A binder for this site on the LuxR C-terminal-related transcriptional regulator of Salmonella enterica has to cover a surface of mixed chemistry. Leucines, isoleucines and phenylalanines from the target's helices and strands lie beside charged and polar groups. Burying hydrocarbon is generally favorable, whereas a polar group taken out of water needs a new partner, and a 67-residue minibinder must reconcile the two. The structures and outcomes described here are computed, so they are plausible predictions that no measurement has checked.

Target sequence: MVKKTDEYKMLSFECLHFEFNTDCGLSESELCVVQLLLKGYTQKQIAAMRLRSVKTISAQKINAFIKLGVRSDITLLSVLLLKNMVKISVCP

Starting binder: PPSILYRIAKHVYEALEEIKKSKSSEETKRSAVEAGIAIAKALKKRGEDKELAEKLLKAAEEILEQL

This is the structural model for those sequences.
Amino acid sequence: MVKKTDEYKMLSFECLHFEFNTDCGLSESELCVVQLLLKGYTQKQIAAMRLRSVKTISAQKINAFIKLGVRSDITLLSVLLLKNMVKISVCP
Amino acid sequence: PPSILYRIAKHVYEALEEIKKSKSSEETKRSAVEAGIAIAKALKKRGEDKELAEKLLKAAEEILEQL
């Protein structure tokens, strides 16, 4: 049971650890798209990385943004912080 | 182009300045402060933009003074 739950709610890169607390019902796929957007990837890059159409990635992003209350890529991280939906720490 | 760390640091700094002006909960403010300190440490460790790291620490300190 350990590590079977909520591992997809964690992201580590650039010596930072992100823990996402999104009670709004984001799917695993939607959160993955959000995490890749935070890393600076474009929707085209995300589509190639996930082996999905750009149309699919766009829909997943739109659904995620609605659930998060986010209006743009530029404000994504700021909104997550303001709503206490992400915690950022230094990697252990 | 700026590093991913630098871009994240800029967004966090902007969020801290916004949170400093807001009526956010103590929990939200403490979480934001932790984020700012973590990113400032990461910038310093990588030798990136020392000025942005100091801005993050100053913003975090100012939020802590509200608590």

The binder presents two helices. In the first, I4, L5 and I8 lie around the target's F13, L16 and F18, while H11 through I19 follow the target segment from I74 to L82. The second runs alongside the target's N84 to V90, with a salt bridge from binder R46 to target E14. Each variant is made from and compared with the reference, the best design so far, which is initially the starting binder.

The double mutation H11S and V12W scores below the reference. In the first helix, H11 rests against the target's I74 and L77, and V12 against L81. The variant cannot be placed reliably on the target, so its new contacts are unknown. Serine may offer too little surface, or tryptophan may be too large for a space that holds valine. Neither mutation is kept.

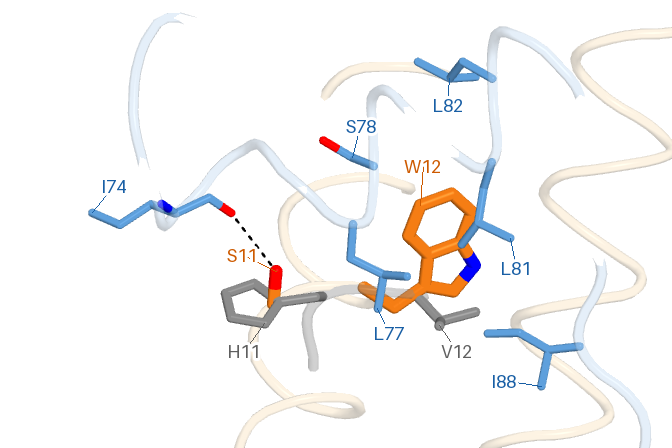
H11S and V12W near target I74, L77, S78 and L81, with old side chains in gray, new ones in orange and target residues in blue. Dashes in these pictures mark polar contacts in a single prediction; the text goes by what most predictions agree on, which may be fewer bonds.

I19N scores about level with the reference. The isoleucine, late in the first helix, leans on the target's L82, which the asparagine only grazes. Since a polar replacement costs so little, this hydrophobic contact appears to be peripheral. The reference keeps I19.

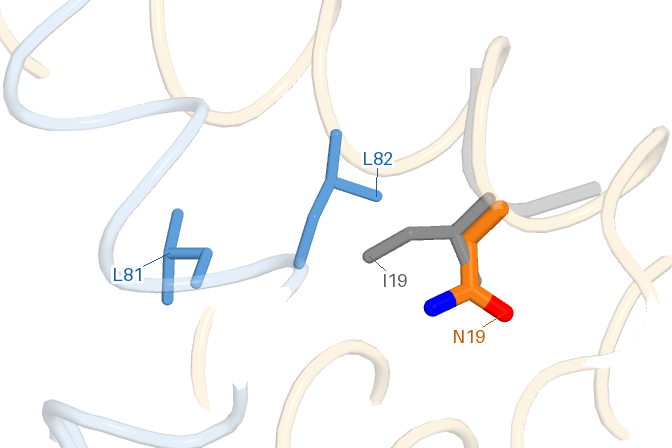
I19N beside target L81 and L82.

With E27D and R46S, the design is expected to be a weaker binder. These positions lie at opposite ends of the second helix, where E27 hydrogen-bonds to the target's N84 and R46 pairs with the target's E14. Aspartate keeps the charge but shortens the reach, and serine cannot form a salt bridge. Either could loosen the helix's hold, but the variant has no dependable modelled placement to show which, and it is set aside.

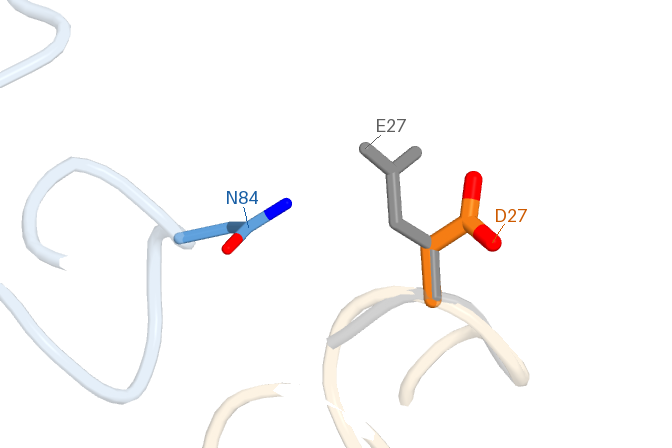
E27D near target N84, with the variant laid onto the earlier design's pose.

A35R scores far below the reference. The alanine sits in the middle of the second helix with its methyl group against the target's I88, and with arginine there the binding arrangement becomes uncertain. The likely reason is that a close, nonpolar approach between helix and strand offers neither room nor solvation for a long, charged side chain. A35 stays.

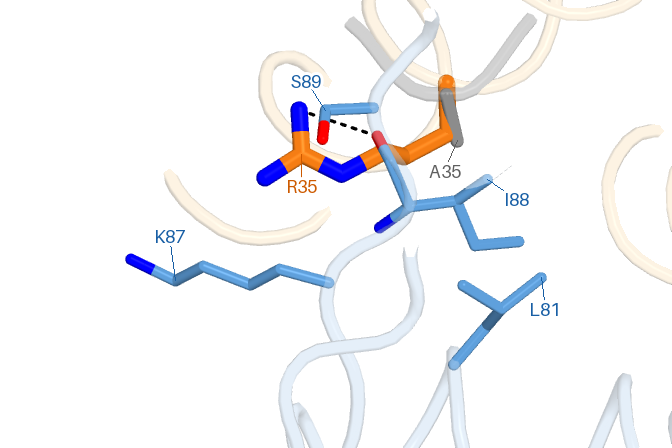
A35R among target L81, K87, I88 and S89.

Together, I4F and L5I score far above the reference. Near the start of the first helix, I4 touches the target's F13 and K39. Phenylalanine keeps both and extends to E14, L16 and F18. Next door, I5 retains the leucine's contact with target L16 and adds C15, while binder I8 also gains L16. A broad aromatic ring plausibly fills this phenylalanine-lined patch better than a branched aliphatic group, although the variant does not separate the two mutations. Both enter the new reference.

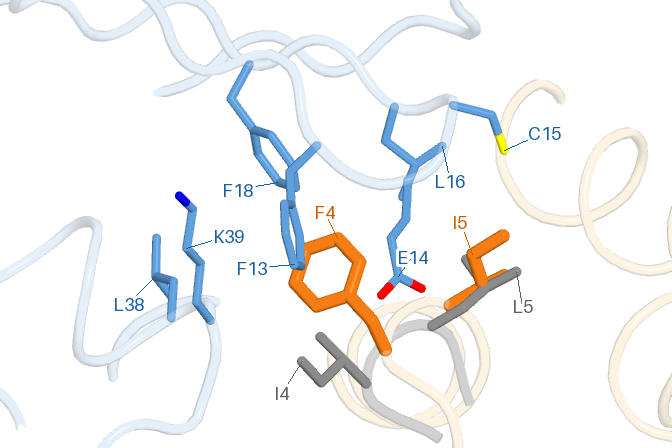
I4F and L5I with target F13, E14, C15, L16, F18 and K39.

S24Y is expected to make a stronger binder. From the loop between the two helices, serine scarcely reaches the target's L82, whereas tyrosine lies against it. Binder A15 also gains L82 and E27 settles against target N84, although H11 loses its contacts with I74 and a backbone hydrogen bond to S78. Better cover for the leucine seems to outweigh those losses, and Y24 is carried forward.

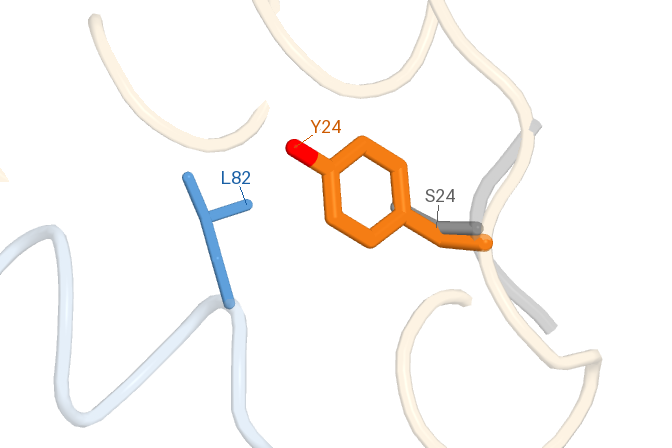
S24Y next to target L82.

The variant carrying I19D and A42W falls far below the reference. D19 still meets the target's L82, and W42, in the second helix, presses on V90, which alanine only brushes. Binder A15 and A38 even gain contacts, with target S78 and V90 respectively, so the contacts do not explain the result. Placing a carboxylate against leucine may be costly, as may accommodating an indole. Both mutations are dropped.

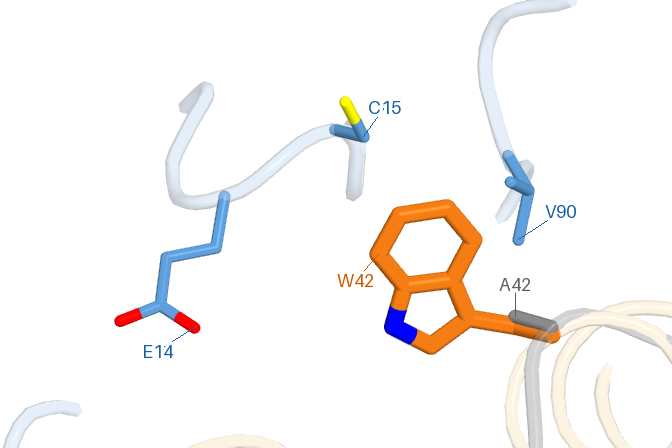
A42W near target E14, C15 and V90.

F4K combined with I8V is predicted to be a much weaker binder. Lysine keeps the target's F13 and E14, reaches K39 and makes a backbone hydrogen bond to E14, but it gives up the ring's contacts with L16 and F18. Valine retains the partners of I8, target L16, F18 and L77, and adds F13. Suspicion falls on the exchange of an aromatic ring for a charge in a hydrophobic patch, though the smaller valine may also fill its space less well. The reference is unchanged.

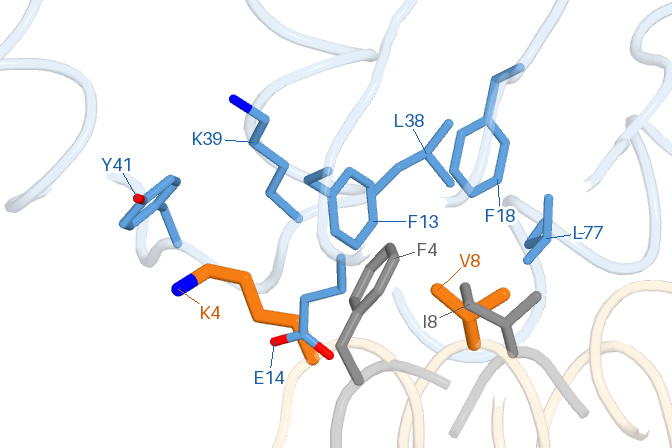
F4K and I8V with target F13, E14, F18, K39 and L77.

Pairing H11F with E27S gives a variant that scores below the reference. Phenylalanine lies on the target's L77 as histidine does, and its backbone hydrogen-bonds to S78. Serine preserves a hydrogen bond to target N84 but lacks the glutamate's broader contact with it. The cost could come from that reduced contact or from losing a polar side chain at position 11. Neither is adopted.

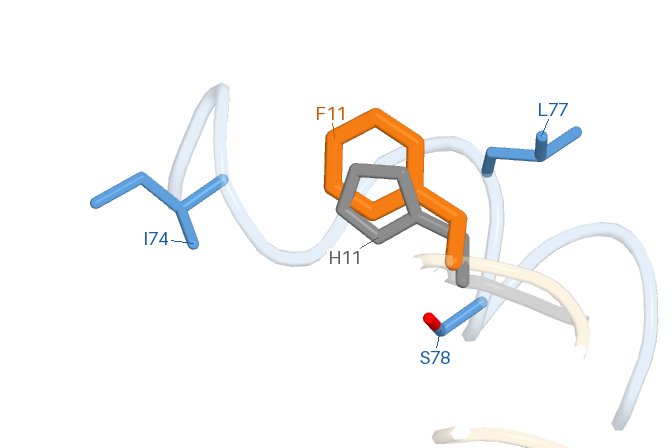
H11F beside target I74, L77 and S78.

P1S and A42V together score above the reference. The binder's first residue has no persistent contact with the target as either proline or serine. At position 42, a marginal approach to target V90 gives way to contact with C15. Elsewhere, binder I5, A38 and I39 gain target E14, S89 and L16 respectively, while F4 loses L16. A modest increase in hydrophobic bulk may seat the second helix better, though an effect of the terminal serine cannot be excluded. The pair passes into the reference.

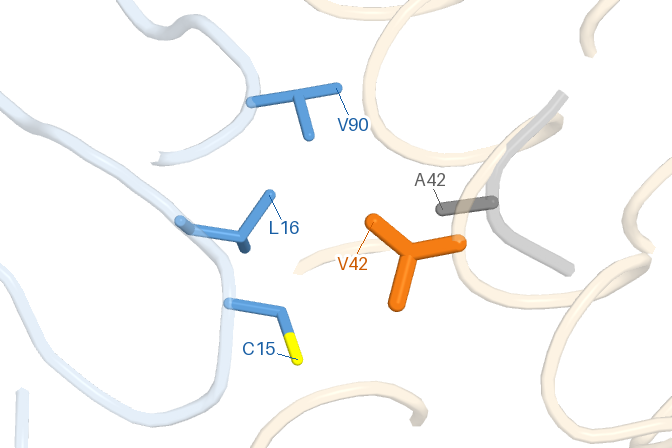
A42V with target C15, L16 and V90.

A variant with H11Q, E14Q, T28V and I39V is expected to be a stronger binder. Where H11 only rests on the target's L77, Q11 touches I74 as well and hydrogen-bonds to the backbone of L76, L77 and S78, while its own backbone bonds to S78. The first turn of a helix exposes unpaired NH groups, and a flexible amide is well suited to capping them. The binder's Q14 also hydrogen-bonds to target S78, which the glutamate hardly reaches.

In the second helix, V28 keeps the threonine's contact with target L82 and adds N84, and V39 stays on L16. Binder E27 gains a salt bridge to target K87, A15 gains S78, and V42 gains L16. The hydrogen-bond network is an attractive explanation, but the gain belongs to the four mutations as a group, and all are retained.

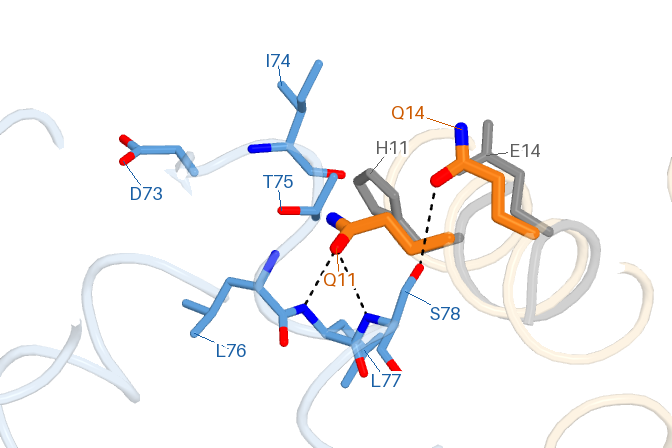
Binder mutations H11Q and E14Q beside the target segment from D73 to S78.

E18Q leaves the score essentially unchanged. Glutamate and glutamine both lie against the target's L82 from the first helix, although the variant loses the bond from binder Q11 to the backbone of S78. The contact probably uses the methylene groups common to both side chains, making the charge unimportant. E18 remains.

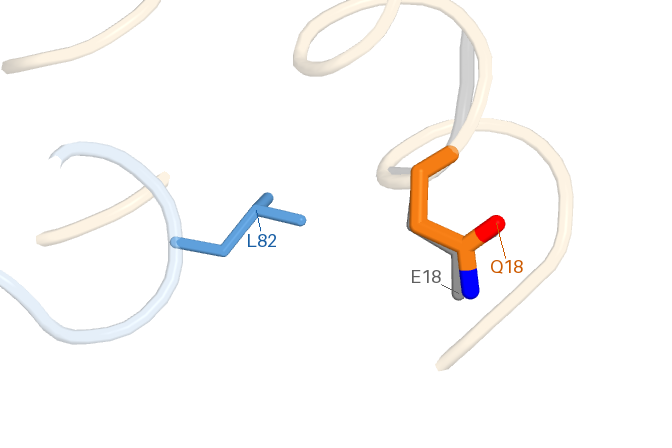
E18Q next to target L82.

A38V likewise scores on a par with the reference. Alanine, in the second helix, touches the target's S89, and valine spans both S89 and V90. Meanwhile binder K41 loses V90 and V42 loses L16. The added bulk appears to redistribute contact without improving the fit, and the mutation is not taken up.

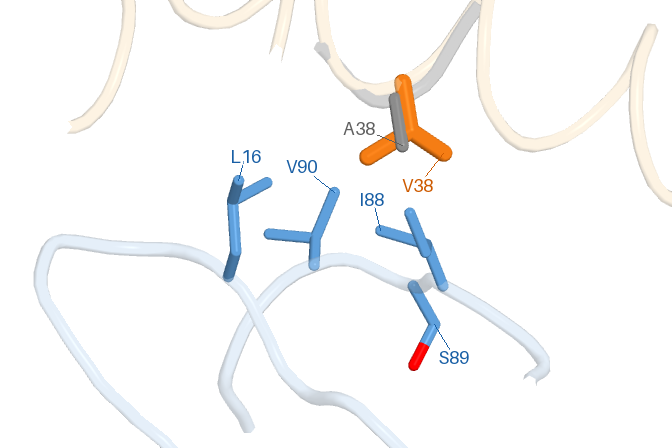
A38V among target L16, I88, S89 and V90.

I5L, which restores the starting residue, is expected to bind about as well as the reference. Leucine holds the target's L16 but not E14. Binder I8 also loses L16, Q11 its bond to the S78 backbone, and E27 its salt bridge to K87, all without evident cost. This tolerance suggests that I4F supplies most of the earlier joint gain, with the caution that the surrounding sequence now differs. The reference retains I5.

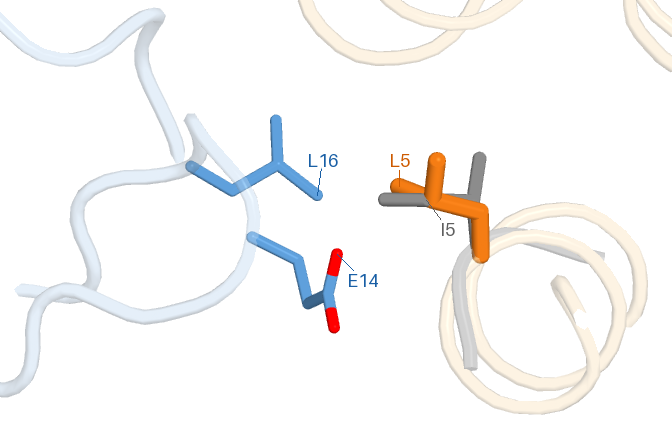
I5L beside target E14 and L16.

V28S makes no clear difference to the score. Valine, early in the second helix, contacts the target's L82 and N84, and serine only skims them. This contact seems dispensable, perhaps because several other binder residues already surround L82. V28 is left in place.

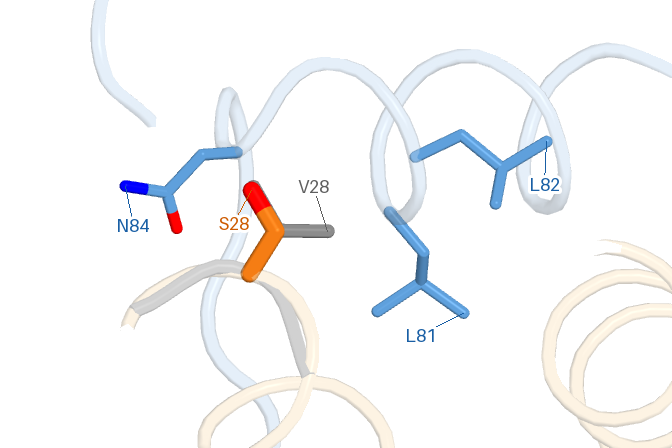
V28S near target L81, L82 and N84.

F4Q with A35L scores far below the reference. Glutamine keeps the target's F13 and K39 and hydrogen-bonds to the K39 backbone, but loses E14 and F18. Binder R7 loses its own bond to that backbone, and I8 trades F18 for F13. Leucine at position 35 keeps target I88 and adds L81. Uncovering F18 is a plausible cause, as is wedging a larger side chain between helix and strand, and the two cannot be told apart here. Both mutations are discarded.

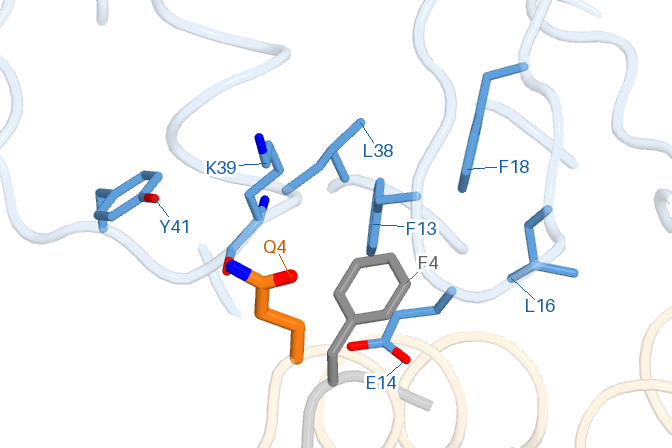
F4Q with target F13, E14, L16, F18 and K39.

The best design overall is therefore the reference carrying P1S, I4F, L5I, H11Q, E14Q, S24Y, T28V, I39V and A42V. It scores far above the starting binder, and its interface is predicted with confidence.

Final binder: SPSFIYRIAKQVYQALEEIKKSKYSEEVKRSAVEAGIAVAKVLKKRGEDKELAEKLLKAAEEILEQL

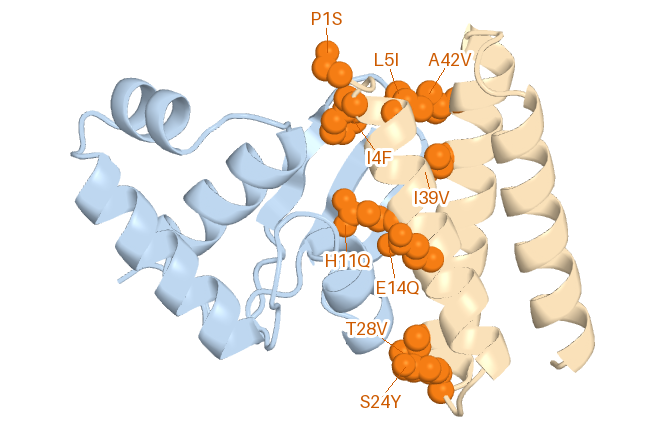
The final complex, with the target in pale blue, the binder in pale orange and side chains that differ from the start as orange spheres.

For this target, the predictions favor hydrophobic cover with well-placed polar partners. The best designs put an aromatic ring at binder position 4, backed by aliphatic residues at 5 and 8, over the target's F13, L16 and F18, and a tyrosine at 24 against L82. They also favor, as parts of combined changes, glutamines at 11 and 14 that hydrogen-bond to the target's L76 to S78, and valine at 42 beside C15 and L16. Position 35 is best left as alanine against I88, and E27 and R46 are worth preserving as partners for the target's N84 and E14.

Binder positions 18, 19, 28 and 38 each tolerate the single replacement tried, and position 5 accepts leucine or isoleucine. The clearest thing to avoid is arginine at 35. On the less direct evidence of paired mutations, the predictions also disfavor polar or charged residues at 4, tryptophan at 12 or 42, serine or phenylalanine at 11, and aspartate at 19.